# Editing an antibody Fv against a Niallia ASCH domain-containing protein

Target sequence: MMHYEMKLYDEYFELVRKKIKKYEIRLNDEKRKVIEKGDTINFSNYSFPNKYITVVVKEKQYFHSFEDILNYTPLNSIGFLGESIESALDKIYKIYNENEERKLGVILLKIEPILIKNTEYNKNTITI

Starting Fv: VH: QVQLQQSGPELVKPGASVKISCKASGYTFTGSQMSWVKQRPGEGPEWIGRIIPQNGNTSSTGKFKDKATLTADKSSNTAYIHLSSLTSEDSAVYFCARTGFGEAFDYWGQGTTLTVSS VL: DIQMTQSPASLSASVGEAVTITCRLSENVGKRTAWYQQKQGKSPQLLVYRASNLFEGVPSRFSGSGSGTQFSLKINSLQPEDFGTYYCQHTYSQPWTFGGGTKLEIK

The two are predicted to dock like this:
Amino acid sequence: MMHYEMKLYDEYFELVRKKIKKYEIRLNDEKRKVIEKGDTINFSNYSFPNKYITVVVKEKQYFHSFEDILNYTPLNSIGFLGESIESALDKIYKIYNENEERKLGVILLKIEPILIKNTEYNKNTITI
Amino acid sequence: QVQLQQSGPELVKPGASVKISCKASGYTFTGSQMSWVKQRPGEGPEWIGRIIPQNGNTSSTGKFKDKATLTADKSSNTAYIHLSSLTSEDSAVYFCARTGFGEAFDYWGQGTTLTVSS
Amino acid sequence: DIQMTQSPASLSASVGEAVTITCRLSENVGKRTAWYQQKQGKSPQLLVYRASNLFEGVPSRFSGSGSGTQFSLKINSLQPEDFGTYYCQHTYSQPWTFGGGTKLEIK
Repeated sequence: MMHYEMKLYDEYFELVRKKIKKYEIRLNDEKRKVIEKGDTINFSNYSFPNKYITVVVKEKQYFHSFEDILNYTPLNSIGFLGESIESALDKIYKIYNENEERKLGVILLKIEPILIKNTEYNKNTITI
Repeated sequence: QVQLQQSGPELVKPGASVKISCKASGYTFTGSQMSWVKQRPGEGPEWIGRIIPQNGNTSSTGKFKDKATLTADKSSNTAYIHLSSLTSEDSAVYFCARTGFGEAFDYWGQGTTLTVSS
Repeated sequence: DIQMTQSPASLSASVGEAVTITCRLSENVGKRTAWYQQKQGKSPQLLVYRASNLFEGVPSRFSGSGSGTQFSLKINSLQPEDFGTYYCQHTYSQPWTFGGGTKLEIK
């Protein structure tokens, strides 16, 4: 079991916390190639650095492109609420380079929260 | 090297059925969609439909909905098209093609010639 | 279904010339088009995807352009091996349809 650190923008961080976003997508770069089922990811929040969600990787699937993922997986469960595939792709390509996508492919990670730290220390608010 | 190897030519009688295979190698079979294309002599290509091998989901044109059934076997990296109730109109070359970026067909099988004759 | 009108239907040109093939669509498809070359008796081969991206291994004398409803494939400095039939295709909405083809003959 390996442990990884990643970051999410507040919007997507909150969707993971609410268990609406059940999947994470990434380039299959060298850092991501080593992630396996059973590993954990600690997501920090770009806007609120002291907030964390630890998730377990339930599944890892490889796809040739982000569009292949979007045809396979409900967009809401990735975090693209009420969006078309074209709108989601536009957002994805603002973050990810198409040349790297072509070279590396992409991964779909099914994630499940196991620990949530949504505030600074408060012994009465530590929950899943 | 991406390769799509199709089964050999078929000569069949009207009313019969045929199953054409497309064995994929050189890439992750479950990572891409697979399309099937019909091309009659002297005509351009015609898209039949596609399958997502990871979950078996298909879509096809209405013209082929009752003619063609698309399946995939993840364990053998093989896609199939089953053509039923064959007529002379079904005589054509059938291609499998991997659906790549922009859903363009980046790699094609060599084609399978189907001849339906009485 | 989106209609694709490919022109010219046939074309004859000399080695070294530049040729342009066009494809007009009945609807706006953004950049979701592809171009293929098919030699007699062979499978089509991808040249260009997403309107303007050259597929790996395709000679740089090929280029694609356009968006919306009109697209072009250009071949600079035509070579003898470029003869064959060329097809455009859209992949904007299913069914994914092909153009009628352009037969290119080398003088």

The site on this ASCH domain-containing protein runs from a strand (Tyr62, Phe63) through a loop (His64, Ser65) onto helices. These present acidic residues (Glu67, Asp68, Glu86, Glu98, Glu101) alongside Asn71, Tyr72, Leu89, Tyr93 and Arg102.

All structures here are computed, and every effect on binding is a prediction from those structures, not a measurement. Numbering is sequential along each chain, so it may differ from standard antibody schemes. Each variant is built on and compared with the working design, the best one so far.

## VL Y49N

Y49N is flagged as a possible affinity loss. VL Tyr49, a framework residue, hydrogen bonds to target Arg102, whereas Asn makes no consistent contact. The shorter side chain probably cannot span the gap, and Tyr stays.

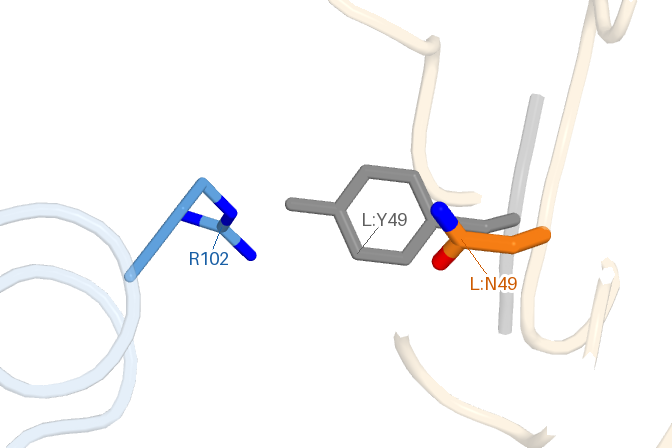
VL Y49N beside target Arg102, with the old side chain gray, the new one orange and target residues blue. Only one of the repeated predictions is pictured each time, with dashes for its possible hydrogen bonds; only those that persist from model to model count as bonds in the text.

## VL R32N

Computationally, R32N binds far less well than the working design. VL Arg32 in CDR-L1 forms salt bridges with target Glu67 and Glu86. With Asn, the complex cannot be placed reliably. A short, neutral amide is presumably a poor substitute for a long cation between carboxylates, so Arg stays.

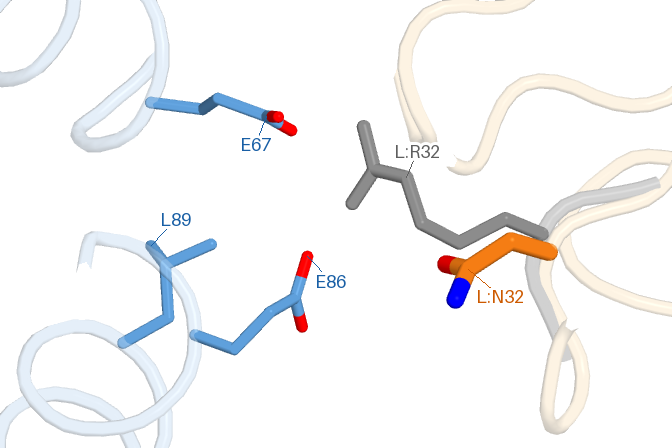
VL R32N laid onto the earlier pose, with target Glu67, Glu86 and Leu89.

## VH G102F

In this model, G102F appears to improve binding. VH Gly102 in CDR-H3 only grazes target Glu67, while Phe rests against target Tyr93. The ring likely buries aromatic surface that glycine cannot reach. Phe102 joins the working design.

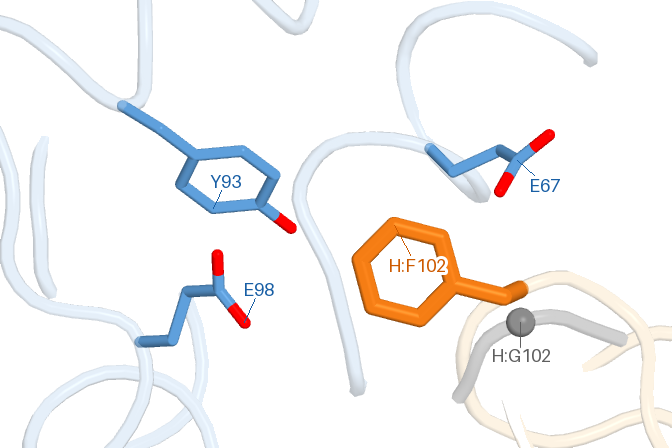
VH G102F with target Glu67, Tyr93 and Glu98.

## VH N55L, F101Y and E103K with VL R32K

This variant is predicted to bind far more weakly than the working design. Before the edits, VH Asn55 in CDR-H2 lies against target Tyr72, and VH Phe101 in CDR-H3 nestles among target His64, Ser65, Glu101 and Arg102. VH Glu103 hydrogen bonds to target Asn71 but sits against the like-charged target Glu67, which VL Arg32 also engages.

Afterwards there is no trustworthy binding geometry to inspect. No single edit can be blamed from this result, and none is kept.

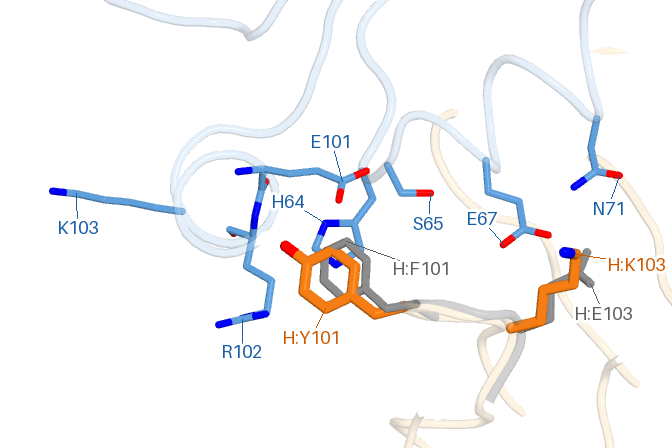
VH F101Y and E103K laid onto the earlier pose, with target His64, Ser65, Glu67, Asn71, Glu101, Arg102 and Lys103.

## VH F101Y

F101Y alone is flagged as a possible large affinity loss. The fit of VH Phe101 between the target's loop and helix gives way to an uncertain docking. Tyr adds only a hydroxyl, which suggests little tolerance for extra length or polarity here. This edit could be enough to account for the previous result, though it does not clear the others. Phe stays.

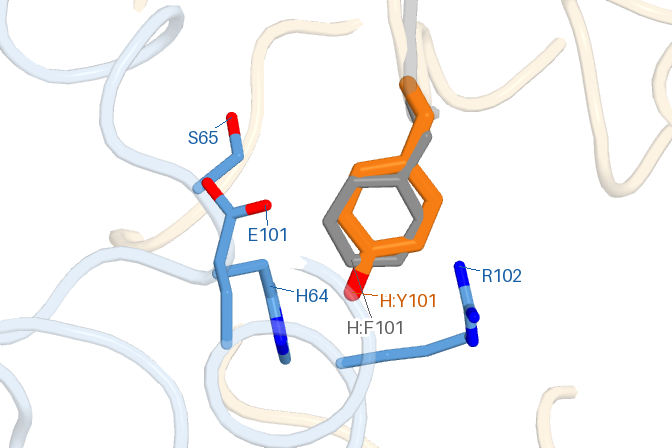
VH F101Y with target His64, Ser65, Glu101 and Arg102.

## VH Q33E

Computationally, Q33E compares very unfavorably with the working design. VH Gln33 in CDR-H1 lightly brushes target Asp68 and Asn71, and with Glu the model finds no convincing arrangement. A plausible cause is another negative charge near target Asp68 while VH Glu103 already faces the same acidic patch. The edit is not adopted.

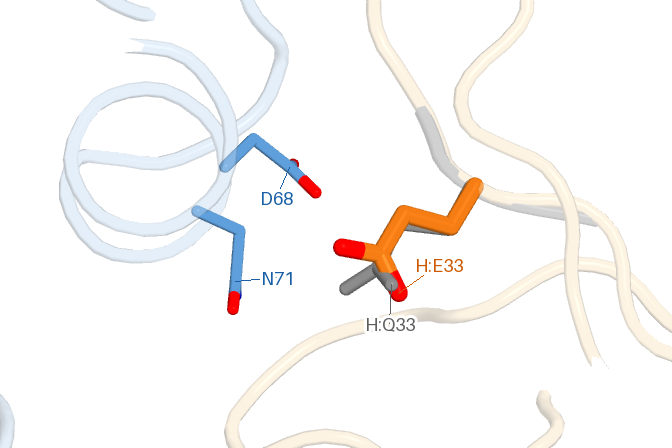
VH Q33E laid onto the earlier pose, with target Asp68 and Asn71.

## VH G31S, Q33E, T99N and E103K

In this model, these edits together appear to strengthen binding. In CDR-H1, VH Ser31 keeps glycine's backbone hydrogen bond to target His64 and adds close contact with target Tyr62, Phe63 and His64. VH Glu33 hydrogen bonds to target Asn71, although it sits near the like-charged target Asp68.

In CDR-H3, VH Asn99 gives up threonine's marginal contact with target Asp68. VH Lys103 still lies against target Glu67, trading glutamate's repulsion and its hydrogen bond to target Asn71 for a salt bridge with target Asp68.

Q33E hurt the prediction on its own, so context matters. Lys103 may offset the charge that Glu33 brings, but this variant cannot divide the credit. All four edits enter the working design.

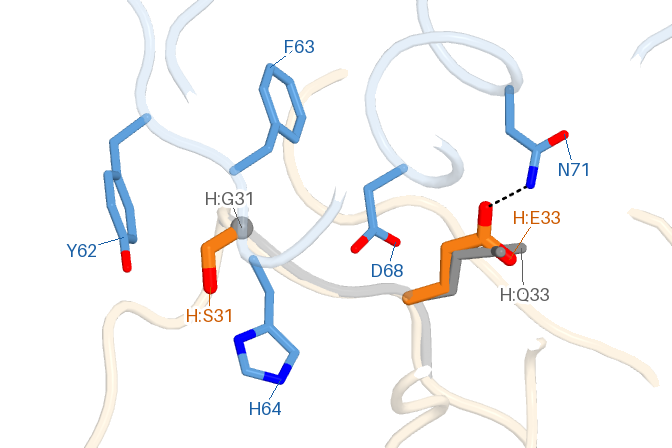
VH G31S and Q33E with target Tyr62, Phe63, His64, Asp68 and Asn71.

## VH F101E

The F101E variant is expected to bind far less strongly than the working design. Glu removes the VH ring that contacts target His64, Ser65, Glu101 and Arg102, and the docking becomes unreliable. Pairing with target Arg102 might look attractive, but target Glu101 is also close. Together with F101Y, this suggests a spot suited to a nonpolar ring, and Phe stays.

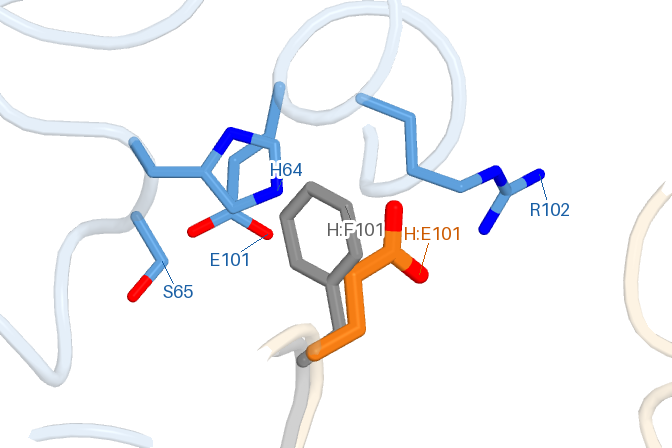
VH F101E laid onto the earlier pose, with target His64, Ser65, Glu101 and Arg102.

## VL R32T

R32T is flagged as a possible large drop in affinity. Thr has neither the reach nor the charge that VL Arg32 uses to pair with target Glu67 and Glu86, and the modelled complex is again poorly defined. That fits the Asn result, so Arg stays.

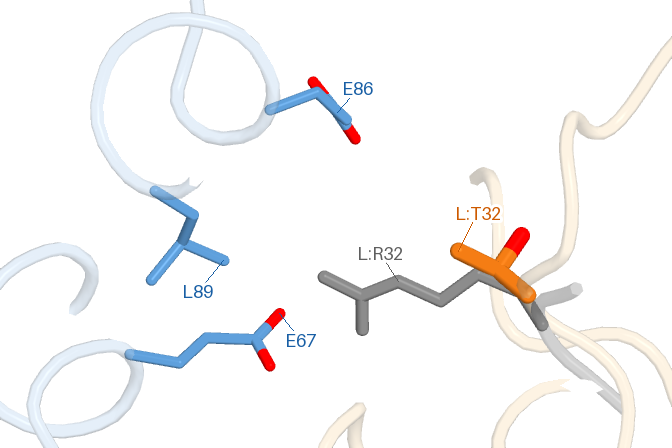
VL R32T with target Glu67, Glu86 and Leu89.

## VH K103S

Computationally, K103S binds much worse than the working design. VH Lys103 touches target Glu67 and pairs with target Asp68, while Ser holds no stable contact. Further away, VH Gln54 loses target Gln61 and Phe63, hinting at a wider shift. Lys stays, and its charge probably matters especially with VH Glu33 near the same aspartate.

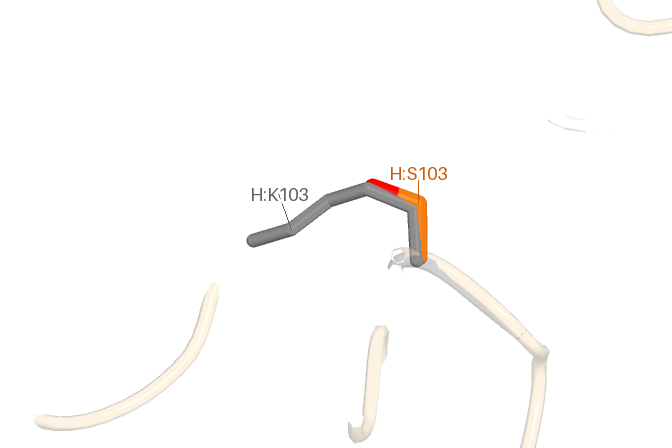
VH K103S with the old binder laid onto the new pose, where no target residue is close enough to draw.

## VH Q54T

In this model, Q54T leaves binding about where it was. VH Gln54 in CDR-H2 contacts target Gln61, Phe63 and Tyr72, while Thr retains only Tyr72. The long amide's extra contacts apparently add little net benefit. The working design is unchanged.

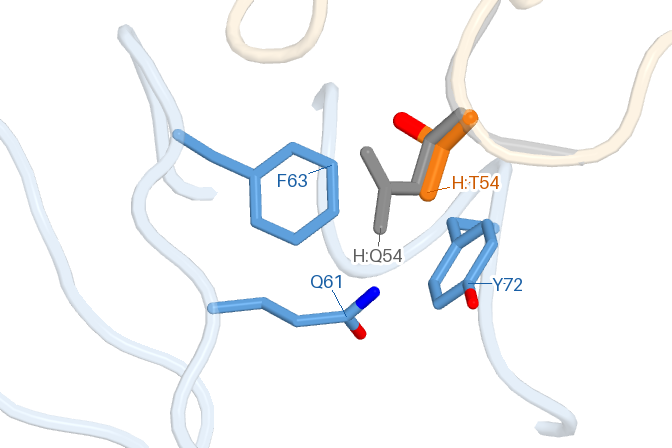
VH Q54T with target Gln61, Phe63 and Tyr72.

## VH S31T

The S31T variant is predicted to bind far more weakly than the working design. Like Ser, VH Thr31 contacts target Tyr62, Phe63 and His64 and keeps the backbone hydrogen bond, so its own contacts do not explain the drop. Elsewhere, VH Thr28 loses target Tyr62 and VH Gln54 loses target Gln61. The added methyl may nudge the loops out of position. Ser stays.

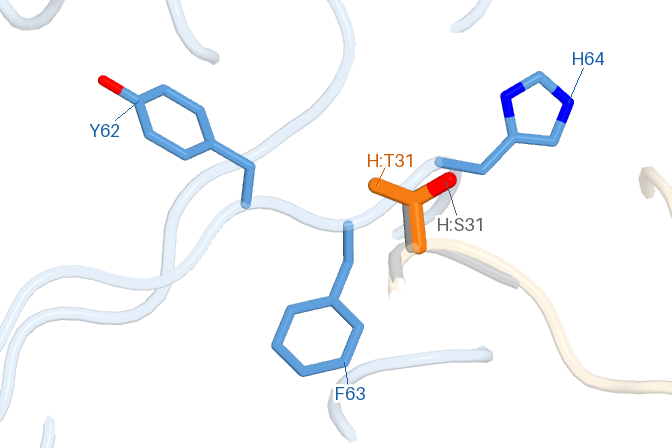
VH S31T with target Tyr62, Phe63 and His64.

## VH Q54A

Q54A is flagged as a possible affinity gain. VH Ala54 gives up glutamine's contact with target Gln61 but keeps target Phe63 and Tyr72. Contacts alone do not explain the gain. A methyl may suit these rings without the cost of confining a flexible, polar side chain, whereas Thr is branched and loses Phe63. Ala54 joins the working design.

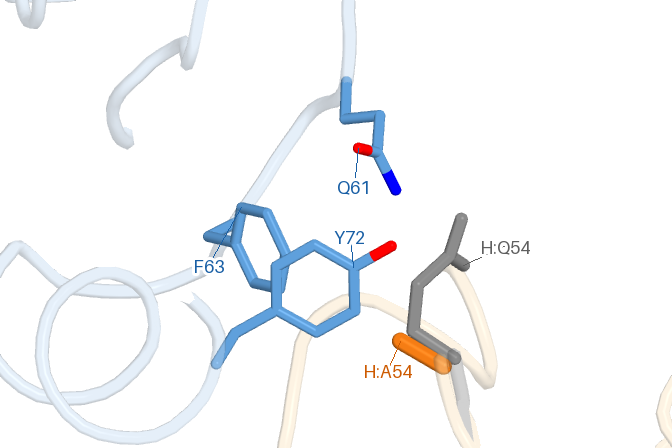
VH Q54A with target Gln61, Phe63 and Tyr72.

## VH I52W

Computationally, I52W falls far behind the working design. VH Ile52 in CDR-H2 sits against target Asn71, while Trp reaches target Phe63, Asp68 and Tyr72 instead. Meanwhile, VH Glu33 loses its hydrogen bond to target Asn71, and VH Ala54 loses target Phe63. The bulky indole seems to gain contacts by displacing its neighbors, so Ile stays.

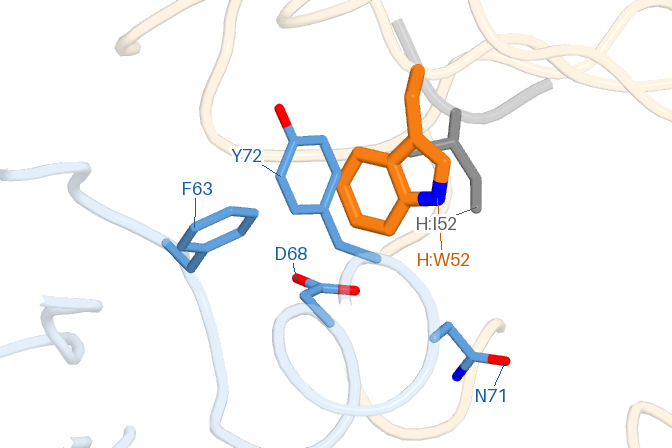
VH I52W with target Phe63, Asp68, Asn71 and Tyr72.

## The resulting design

The best design carries VH G31S, Q33E, Q54A, T99N, G102F and E103K, with VL unchanged. It has a confidently modelled interface and is predicted to bind far better than the starting Fv.

Final Fv: VH: QVQLQQSGPELVKPGASVKISCKASGYTFTSSEMSWVKQRPGEGPEWIGRIIPANGNTSSTGKFKDKATLTADKSSNTAYIHLSSLTSEDSAVYFCARNGFFKAFDYWGQGTTLTVSS VL: DIQMTQSPASLSASVGEAVTITCRLSENVGKRTAWYQQKQGKSPQLLVYRASNLFEGVPSRFSGSGSGTQFSLKINSLQPEDFGTYYCQHTYSQPWTFGGGTKLEIK

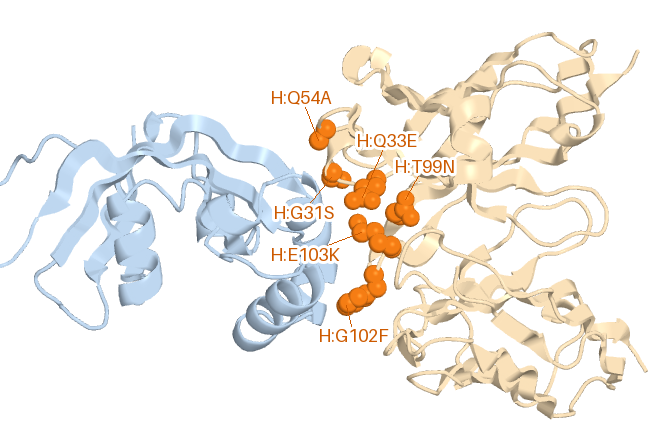
The final complex, with the target pale blue, the binder pale orange and side chains that differ from the start as orange spheres.

## What this target wants

The predictions favor long, positive side chains facing the acidic helices: VL Arg32 at target Glu67 and Glu86, and VH Lys103 at target Asp68. VL Arg50, never varied, pairs with target Glu98. They also favor VH Phe101 between target His64 and Arg102, and VH Phe102 against target Tyr93.

Near target Tyr62, Phe63, Asn71 and Tyr72, modest size does best, with VH Ser31, Ile52 and Ala54. VL Tyr49 is preferred to Asn, although its hydrogen bond is not a steady part of the final interface.

The predictions argue against short, neutral residues at VL 32 or VH 103, polar groups at VH 101, branching at VH 31 and extra bulk at VH 52. VH Glu33, which hydrogen bonds to target Asn71, is favored only in designs that also carry VH Lys103.